# Reading mutations in a minibinder against a putative thioesterase

Our starting design is a 66-residue minibinder that lays its second strand alongside a strand of its target, a putative thioesterase from Acaryochloridaceae. All structures and shifts in binding here are computed, and none has been checked by experiment.

Target sequence: MPQFFMNASPQGSSPWFEYPVWVQPCHTDYAGVVWHGSYLEWMEAARIAAFRSVGLEYSALVQLGCDLPVIDLSLRYQKAIRMGNEVIVKTRISKLDKVRLFWDQDIFCINTEKPCVLGRVTLVPVNSENGRILRTPPQALQDAIHQLIS

Starting design: GERVELVIQFQINEIGTMRFRRMIPKTTPIDEVLALAKRDGRSTGAESAIVRVDGRVFNLTKEEIN

Folding the sequences together gives this model.
Amino acid sequence: MPQFFMNASPQGSSPWFEYPVWVQPCHTDYAGVVWHGSYLEWMEAARIAAFRSVGLEYSALVQLGCDLPVIDLSLRYQKAIRMGNEVIVKTRISKLDKVRLFWDQDIFCINTEKPCVLGRVTLVPVNSENGRILRTPPQALQDAIHQLIS
Amino acid sequence: GERVELVIQFQINEIGTMRFRRMIPKTTPIDEVLALAKRDGRSTGAESAIVRVDGRVFNLTKEEIN
Repeated sequence: MPQFFMNASPQGSSPWFEYPVWVQPCHTDYAGVVWHGSYLEWMEAARIAAFRSVGLEYSALVQLGCDLPVIDLSLRYQKAIRMGNEVIVKTRISKLDKVRLFWDQDIFCINTEKPCVLGRVTLVPVNSENGRILRTPPQALQDAIHQLIS
Repeated sequence: GERVELVIQFQINEIGTMRFRRMIPKTTPIDEVLALAKRDGRSTGAESAIVRVDGRVFNLTKEEIN
């Protein structure tokens, strides 16, 4: 069985990791509406927190010579988020394809059933020194991924 | 009114891309579309962008994004 290929149940079966955010003025423009750079920062923090929850600090990954740059990112804006909203970034690993790690990251305002932003992110492991793709990522990363998909 | 999808795709570096999607009125002036592209591109460090809207395609340089 390939180490990076998930035997996925129906789409959406991987558990969601929830990352709460209280929207602060620094996240918003002068009108109190969240700007898109905040979504990117929240999504990154959520992925880092997800790895930390299963014992992988990002700094430890870098010390092992591995970095996880974003190679593809898509945001679909559905509804604006404003200052004072409580927000949850729901984050899960949806697919492994060779060395590419695919994430679903949906951003919800508290008390809503539909996401305000639909995010999709693809990461690839690279050598942190020279940026070349690692065909076999560190075992610590593989273990963390397997724990996150349950 | 009729709405169309606006897709703004940034090339961040040799291997990295970012895409931002939203529905906008078909009548949205091109200046407003380009302003959205500049907003989406803020702080990304993008080298270039492709804007796709209502069957039209616009290519933006790094200078035009800033």

The binder's Thr17, Arg19 and Arg21 make backbone hydrogen bonds along target residues Ile71 to Tyr77, while its Met18 and Phe20 supply hydrophobic packing. Salt bridges join binder Arg19 to target Asp72 and binder Glu5 to target Arg76. Nearby, the binder's first helix meets the target's Trp35 and His36. Each mutant is made from, and compared with, the best design so far, which we call the parent sequence.

## 1. E5Q/S43Q

Would E5Q/S43Q strengthen the binder's grip? No, the predicted grip weakens, and the mutant cannot be placed reliably on the target. Binder Ser43 only grazes target Trp35, whereas Glu5, on the first strand, pairs with target Arg76. Losing that charge is the likelier cause.

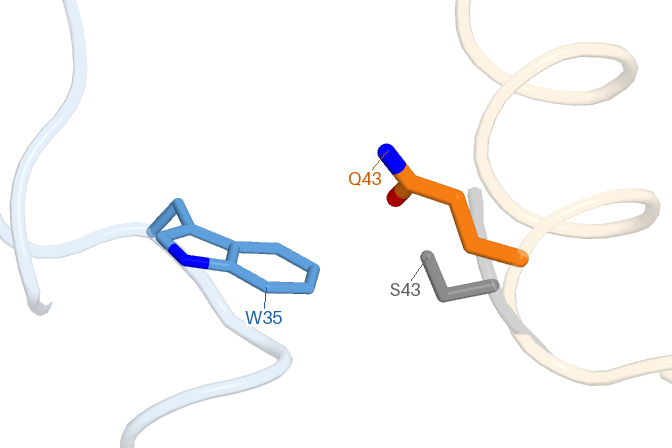
S43Q beside target Trp35, with the old side chain gray, the new one orange and the target residue blue. Throughout, dashed lines are the polar contacts of just the one model drawn; some don't hold up in repeat predictions, and the text doesn't count them.

## 2. G16T/D40M

Is G16T/D40M worth synthesizing if we want tighter binding? Probably so: predicted binding improves greatly, and this becomes the parent sequence.

On the pairing strand, Gly16 hardly reaches target Ile71, but Thr16 rests against target Val70 and hydrogen-bonds to its backbone. In the helix, Met40 packs against target His36, replacing the backbone hydrogen bond of Asp40. Binder Ile15 also gains contact with target Pro69, and Ser43 bonds to target His36, although Thr17 loses its bond to target Asp72. Better packing plausibly explains the gain, but we cannot divide the credit between the mutations.

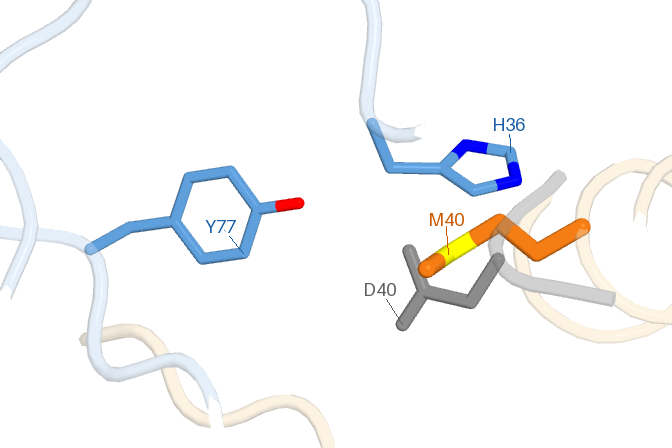
D40M with target His36 and Tyr77.

## 3. I15R/R19M

Does I15R/R19M weaken or strengthen the grip? It weakens it sharply in the prediction. In the binder's loop, Arg15 trades target Pro69 for Ile71 and the backbone of Gly131. Met19 keeps the strand pairing but cannot form the salt bridge to target Asp72, a loss that may outweigh the new contacts.

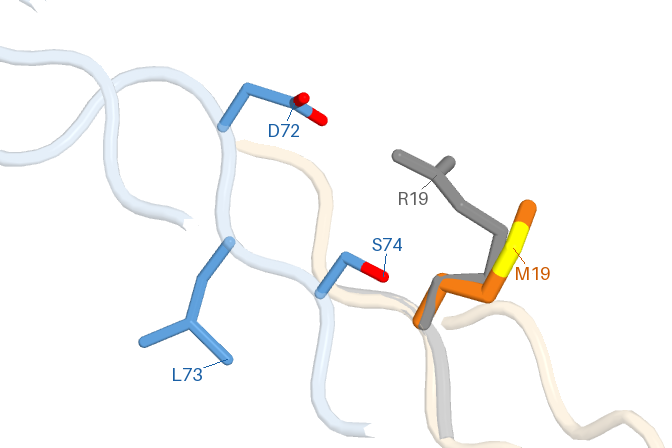
R19M with target Asp72, Leu73 and Ser74.

## 4. R19F/R22E

Is it true that R19F/R22E leaves binding unaffected? No, computed binding drops steeply. Binder Glu22 still lies against target Tyr77, but Phe19 offers target Asp72 no charge, and binder Phe20 loses its packing with target His36 and Leu75. Both losses probably matter.

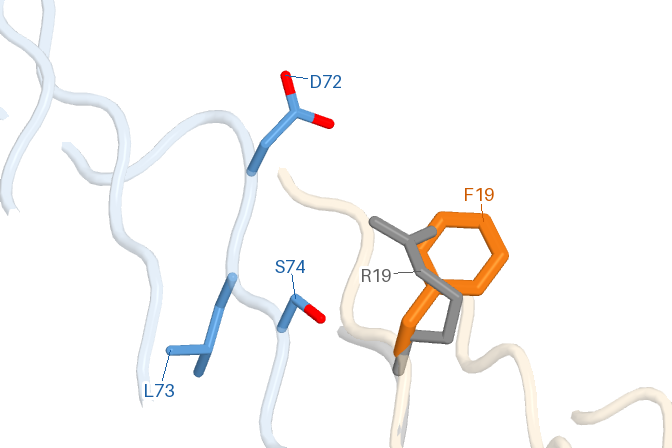
R19F with target Asp72, Leu73 and Ser74.

## 5. R19L/M40F

Which binds more tightly, R19L/M40F or the parent sequence? The parent, by a wide predicted margin. With no trustworthy placement of the mutant, we can only infer why: leucine cannot pair with target Asp72, and a rigid ring may fit target His36 less well than flexible methionine.

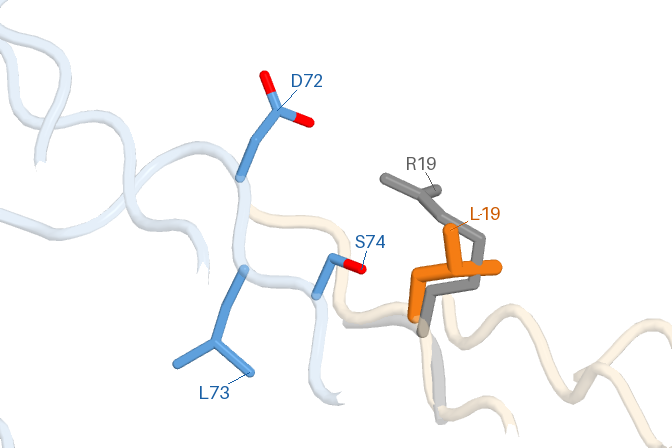
R19L with target Asp72, Leu73 and Ser74.

## 6. R22W/M40S

Would R22W/M40S tighten the hold? No, the modelled hold loosens. Binder Trp22 meets target Tyr77 as arginine does, but little Ser40 scarcely reaches target His36. Extra packing by binder Thr16 and Phe20 apparently fails to compensate.

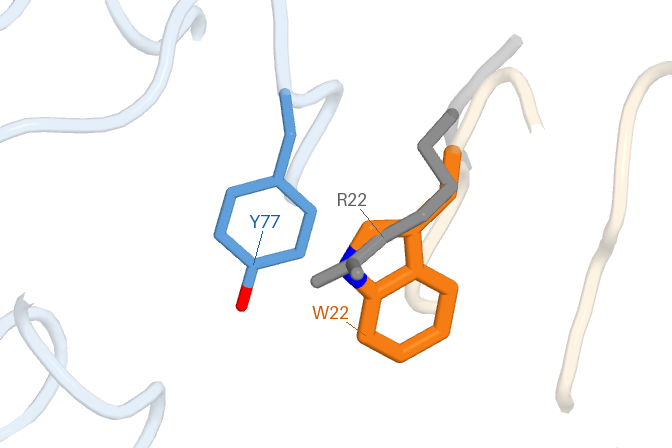
R22W with target Tyr77.

## 7. R19Y/S43Y

Is R19Y/S43Y worth making for tighter binding? No, it is expected to bind far worse. Binder Tyr43 exchanges target Trp35 and His36 for Gly37 and Glu41, and binder Phe20 loses target Leu75. The salt bridge at binder position 19 disappears again, making it a recurring suspect.

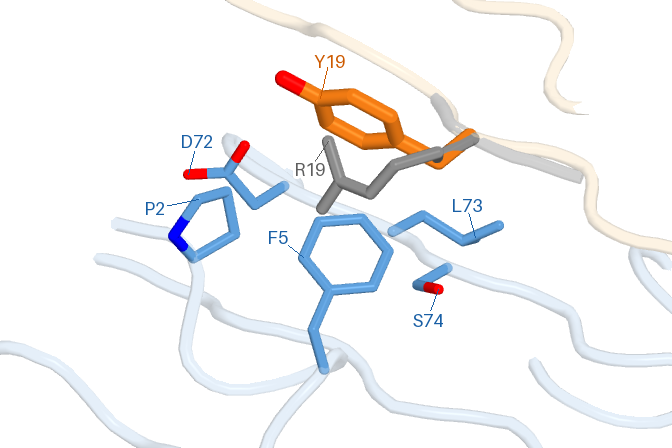
R19Y with target Pro2, Phe5, Asp72, Leu73 and Ser74.

## 8. T16Y/T17Y

What does T16Y/T17Y do to the grip? It greatly weakens the predicted grip, and no dependable bound arrangement emerges. The parent's threonines lie along target Val70 to Leu73. Threonine is compact and favors strands, so large rings here may disturb the pairing.

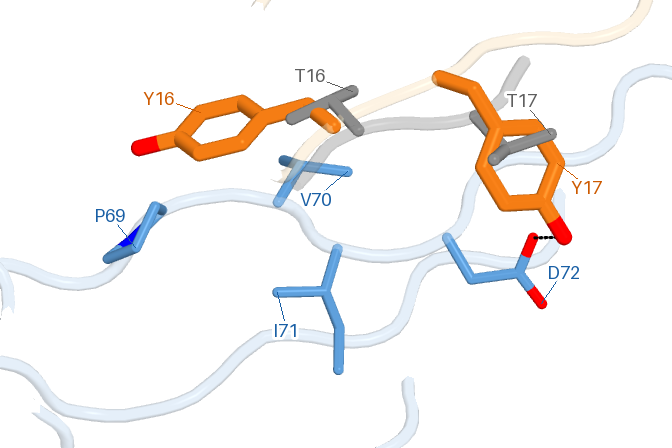
T16Y/T17Y with target Pro69, Val70, Ile71 and Asp72.

## 9. F20D/M40R

Would binding be indifferent to F20D/M40R? No, it falls a long way in the calculation. Binder Phe20 packs against target His36, Leu75 and Tyr77, whereas Asp20 retains only Tyr77. Although binder Arg40 adds hydrogen bonds to target His36 and Tyr77, charged groups seem a poor exchange for hydrophobic ones in this patch.

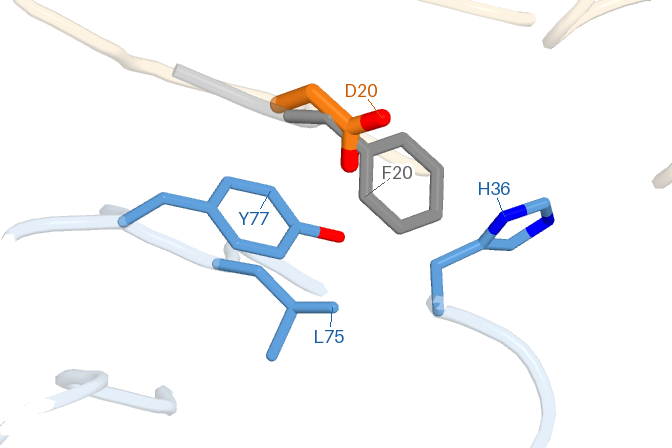
F20D with target His36, Leu75 and Tyr77.

## 10. I15M/R19D

Compare I15M/R19D with the parent sequence: which holds more tightly? The prediction strongly favors the parent. Binder Met15 keeps target Pro69 and adds Ile71, but Asp19 replaces the salt bridge with a negative charge near target Asp72. The backbone pairing survives, which suggests that it is not enough by itself.

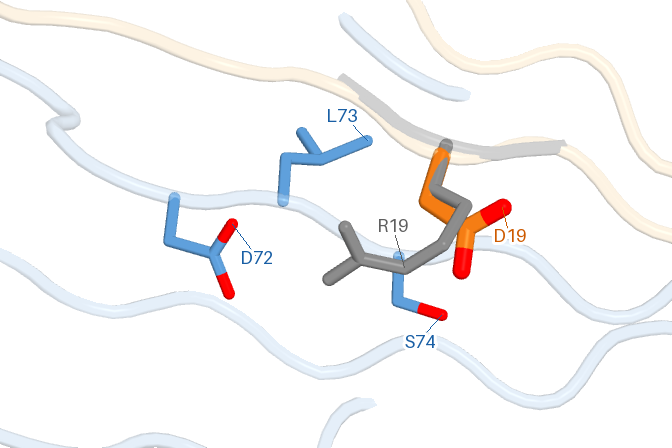
R19D with target Asp72, Leu73 and Ser74.

## 11. F20M/M40Q

Would F20M/M40Q strengthen binding? No, modelled binding is much weaker. Binder Gln40 still touches target His36, and Met20 keeps target His36 and Tyr77 while losing Leu75. The aromatic ring may matter, though this modest contact change does not fully explain so large a drop.

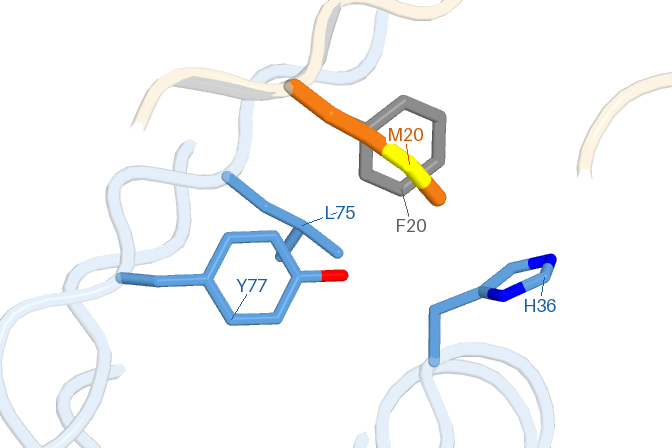
F20M with target His36, Leu75 and Tyr77.

## 12. S43Q/I50E

Should we synthesize S43Q/I50E for a tighter grip? Probably not; predicted binding looks about the same, so the parent sequence stays. Binder Gln43 remains against target Trp35 and swaps a hydrogen bond to His36 for packing. Position 50, on the binder's third strand, makes no lasting target contact either way. This tolerance of S43Q points toward E5Q as the trouble in our first mutant, although the parent differs.

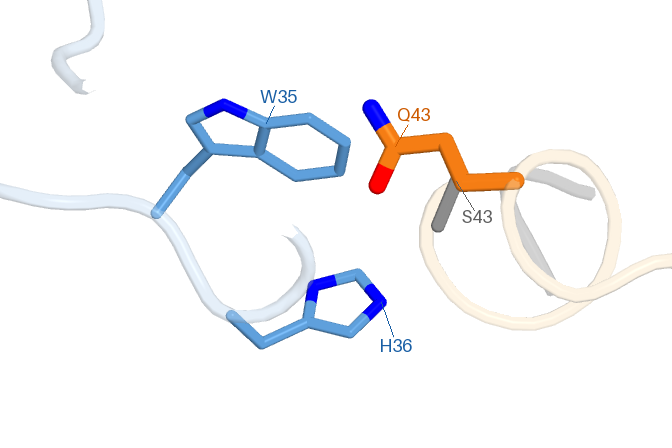
S43Q with target Trp35 and His36.

## 13. R22V/S43N

Does R22V/S43N loosen or tighten the hold? It is predicted to loosen it. Binder Val22 maintains contact with target Tyr77, but Asn43 lets go of target Trp35 and His36. Binder Ile15 and Met18 also lose target Pro69 and Leu40, respectively, hinting at poorer seating overall.

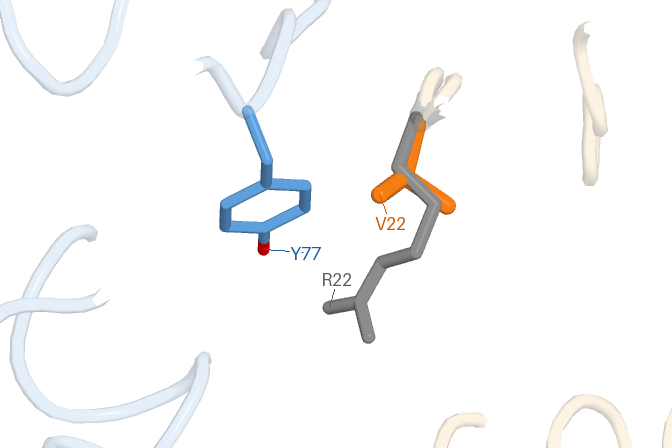
R22V with target Tyr77.

## 14. T16W/F20V

Is it true that T16W/F20V makes no difference? No, computed binding falls heavily, and the mutant's position is uncertain. Tryptophan may be too bulky beside target Val70, while valine may be too short to span target His36, Leu75 and Tyr77.

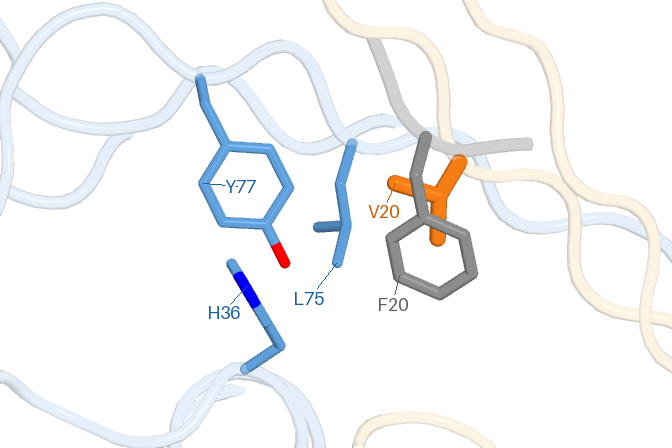
F20V with target His36, Leu75 and Tyr77.

## 15. T16W/T17Y

Which grips better, T16W/T17Y or the parent sequence? The parent is predicted to grip far better. The mutant yields no reliable complex to inspect, but, as with T16Y/T17Y, aromatic side chains may crowd the strand pairing near target Val70 and Ile71.

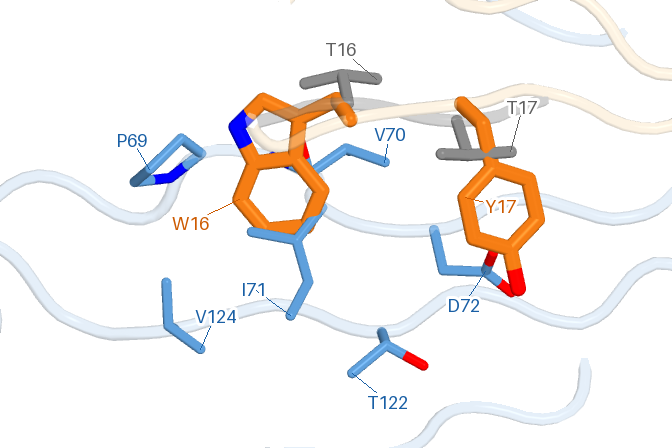
T16W/T17Y laid onto the parent's pose, with target Pro69 to Asp72, Thr122 and Val124.

## 16. R21Y/R22Y

Would R21Y/R22Y strengthen the grip? Yes, predicted binding improves, and both mutations are kept. Binder Arg21 holds a positive charge close to target Arg76. Tyr21 preserves the packing and backbone bonds while presumably relieving that repulsion. Binder Tyr22 stays against target Tyr77, and Ile15 gains target Ile71. Neither mutation is tested alone, so the credit belongs to the pair.

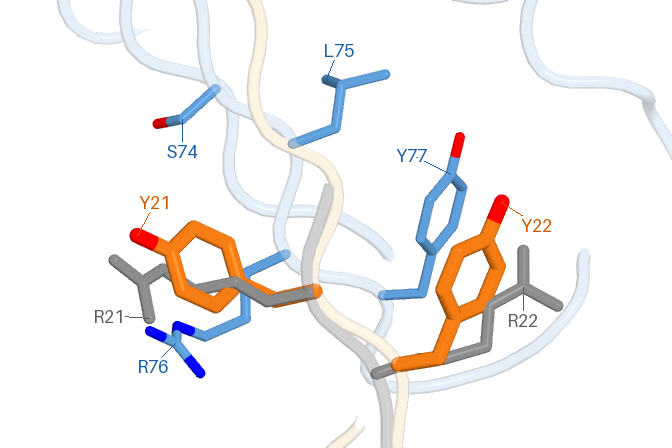
R21Y/R22Y with target Ser74, Leu75, Arg76 and Tyr77.

## What does this target want?

The best design overall carries G16T/R21Y/R22Y/D40M. It has a confidently modelled interface and is predicted to bind far better than the start.

Final design: GERVELVIQFQINEITTMRFYYMIPKTTPIDEVLALAKRMGRSTGAESAIVRVDGRVFNLTKEEIN

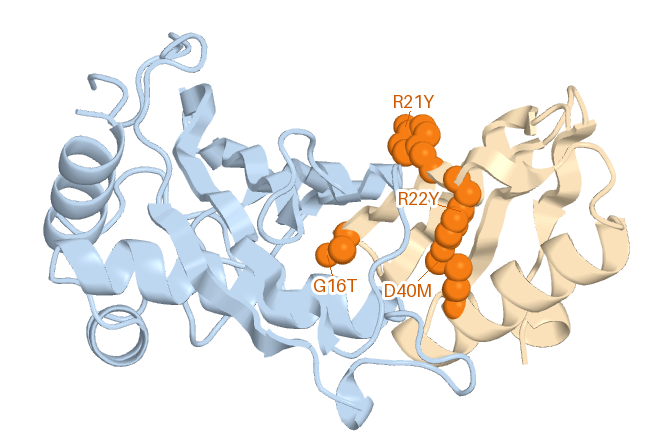
The final complex, with the target pale blue, the binder pale orange and the side chains changed by G16T/R21Y/R22Y/D40M as orange spheres.

The predictions favor a binder strand paired along target Ile71 to Tyr77, with compact threonines at 16 and 17, Arg19 facing target Asp72, and hydrophobic Met18 and Phe20 against target Leu73 and Leu75. They also favor tyrosines at binder positions 21 and 22 beside target Arg76 and Tyr77, Glu5 as a partner for that arginine, and Met40 against target His36. Binder position 43 appears to accept serine or glutamine.

They disfavor mutants that remove the charge at binder position 19, replace the ring at 20, shrink 40 to serine or put large aromatics at 16 and 17. Because the mutations come in pairs, each single-position preference remains an inference, best supported where the pattern repeats, as it does for Arg19 and Phe20.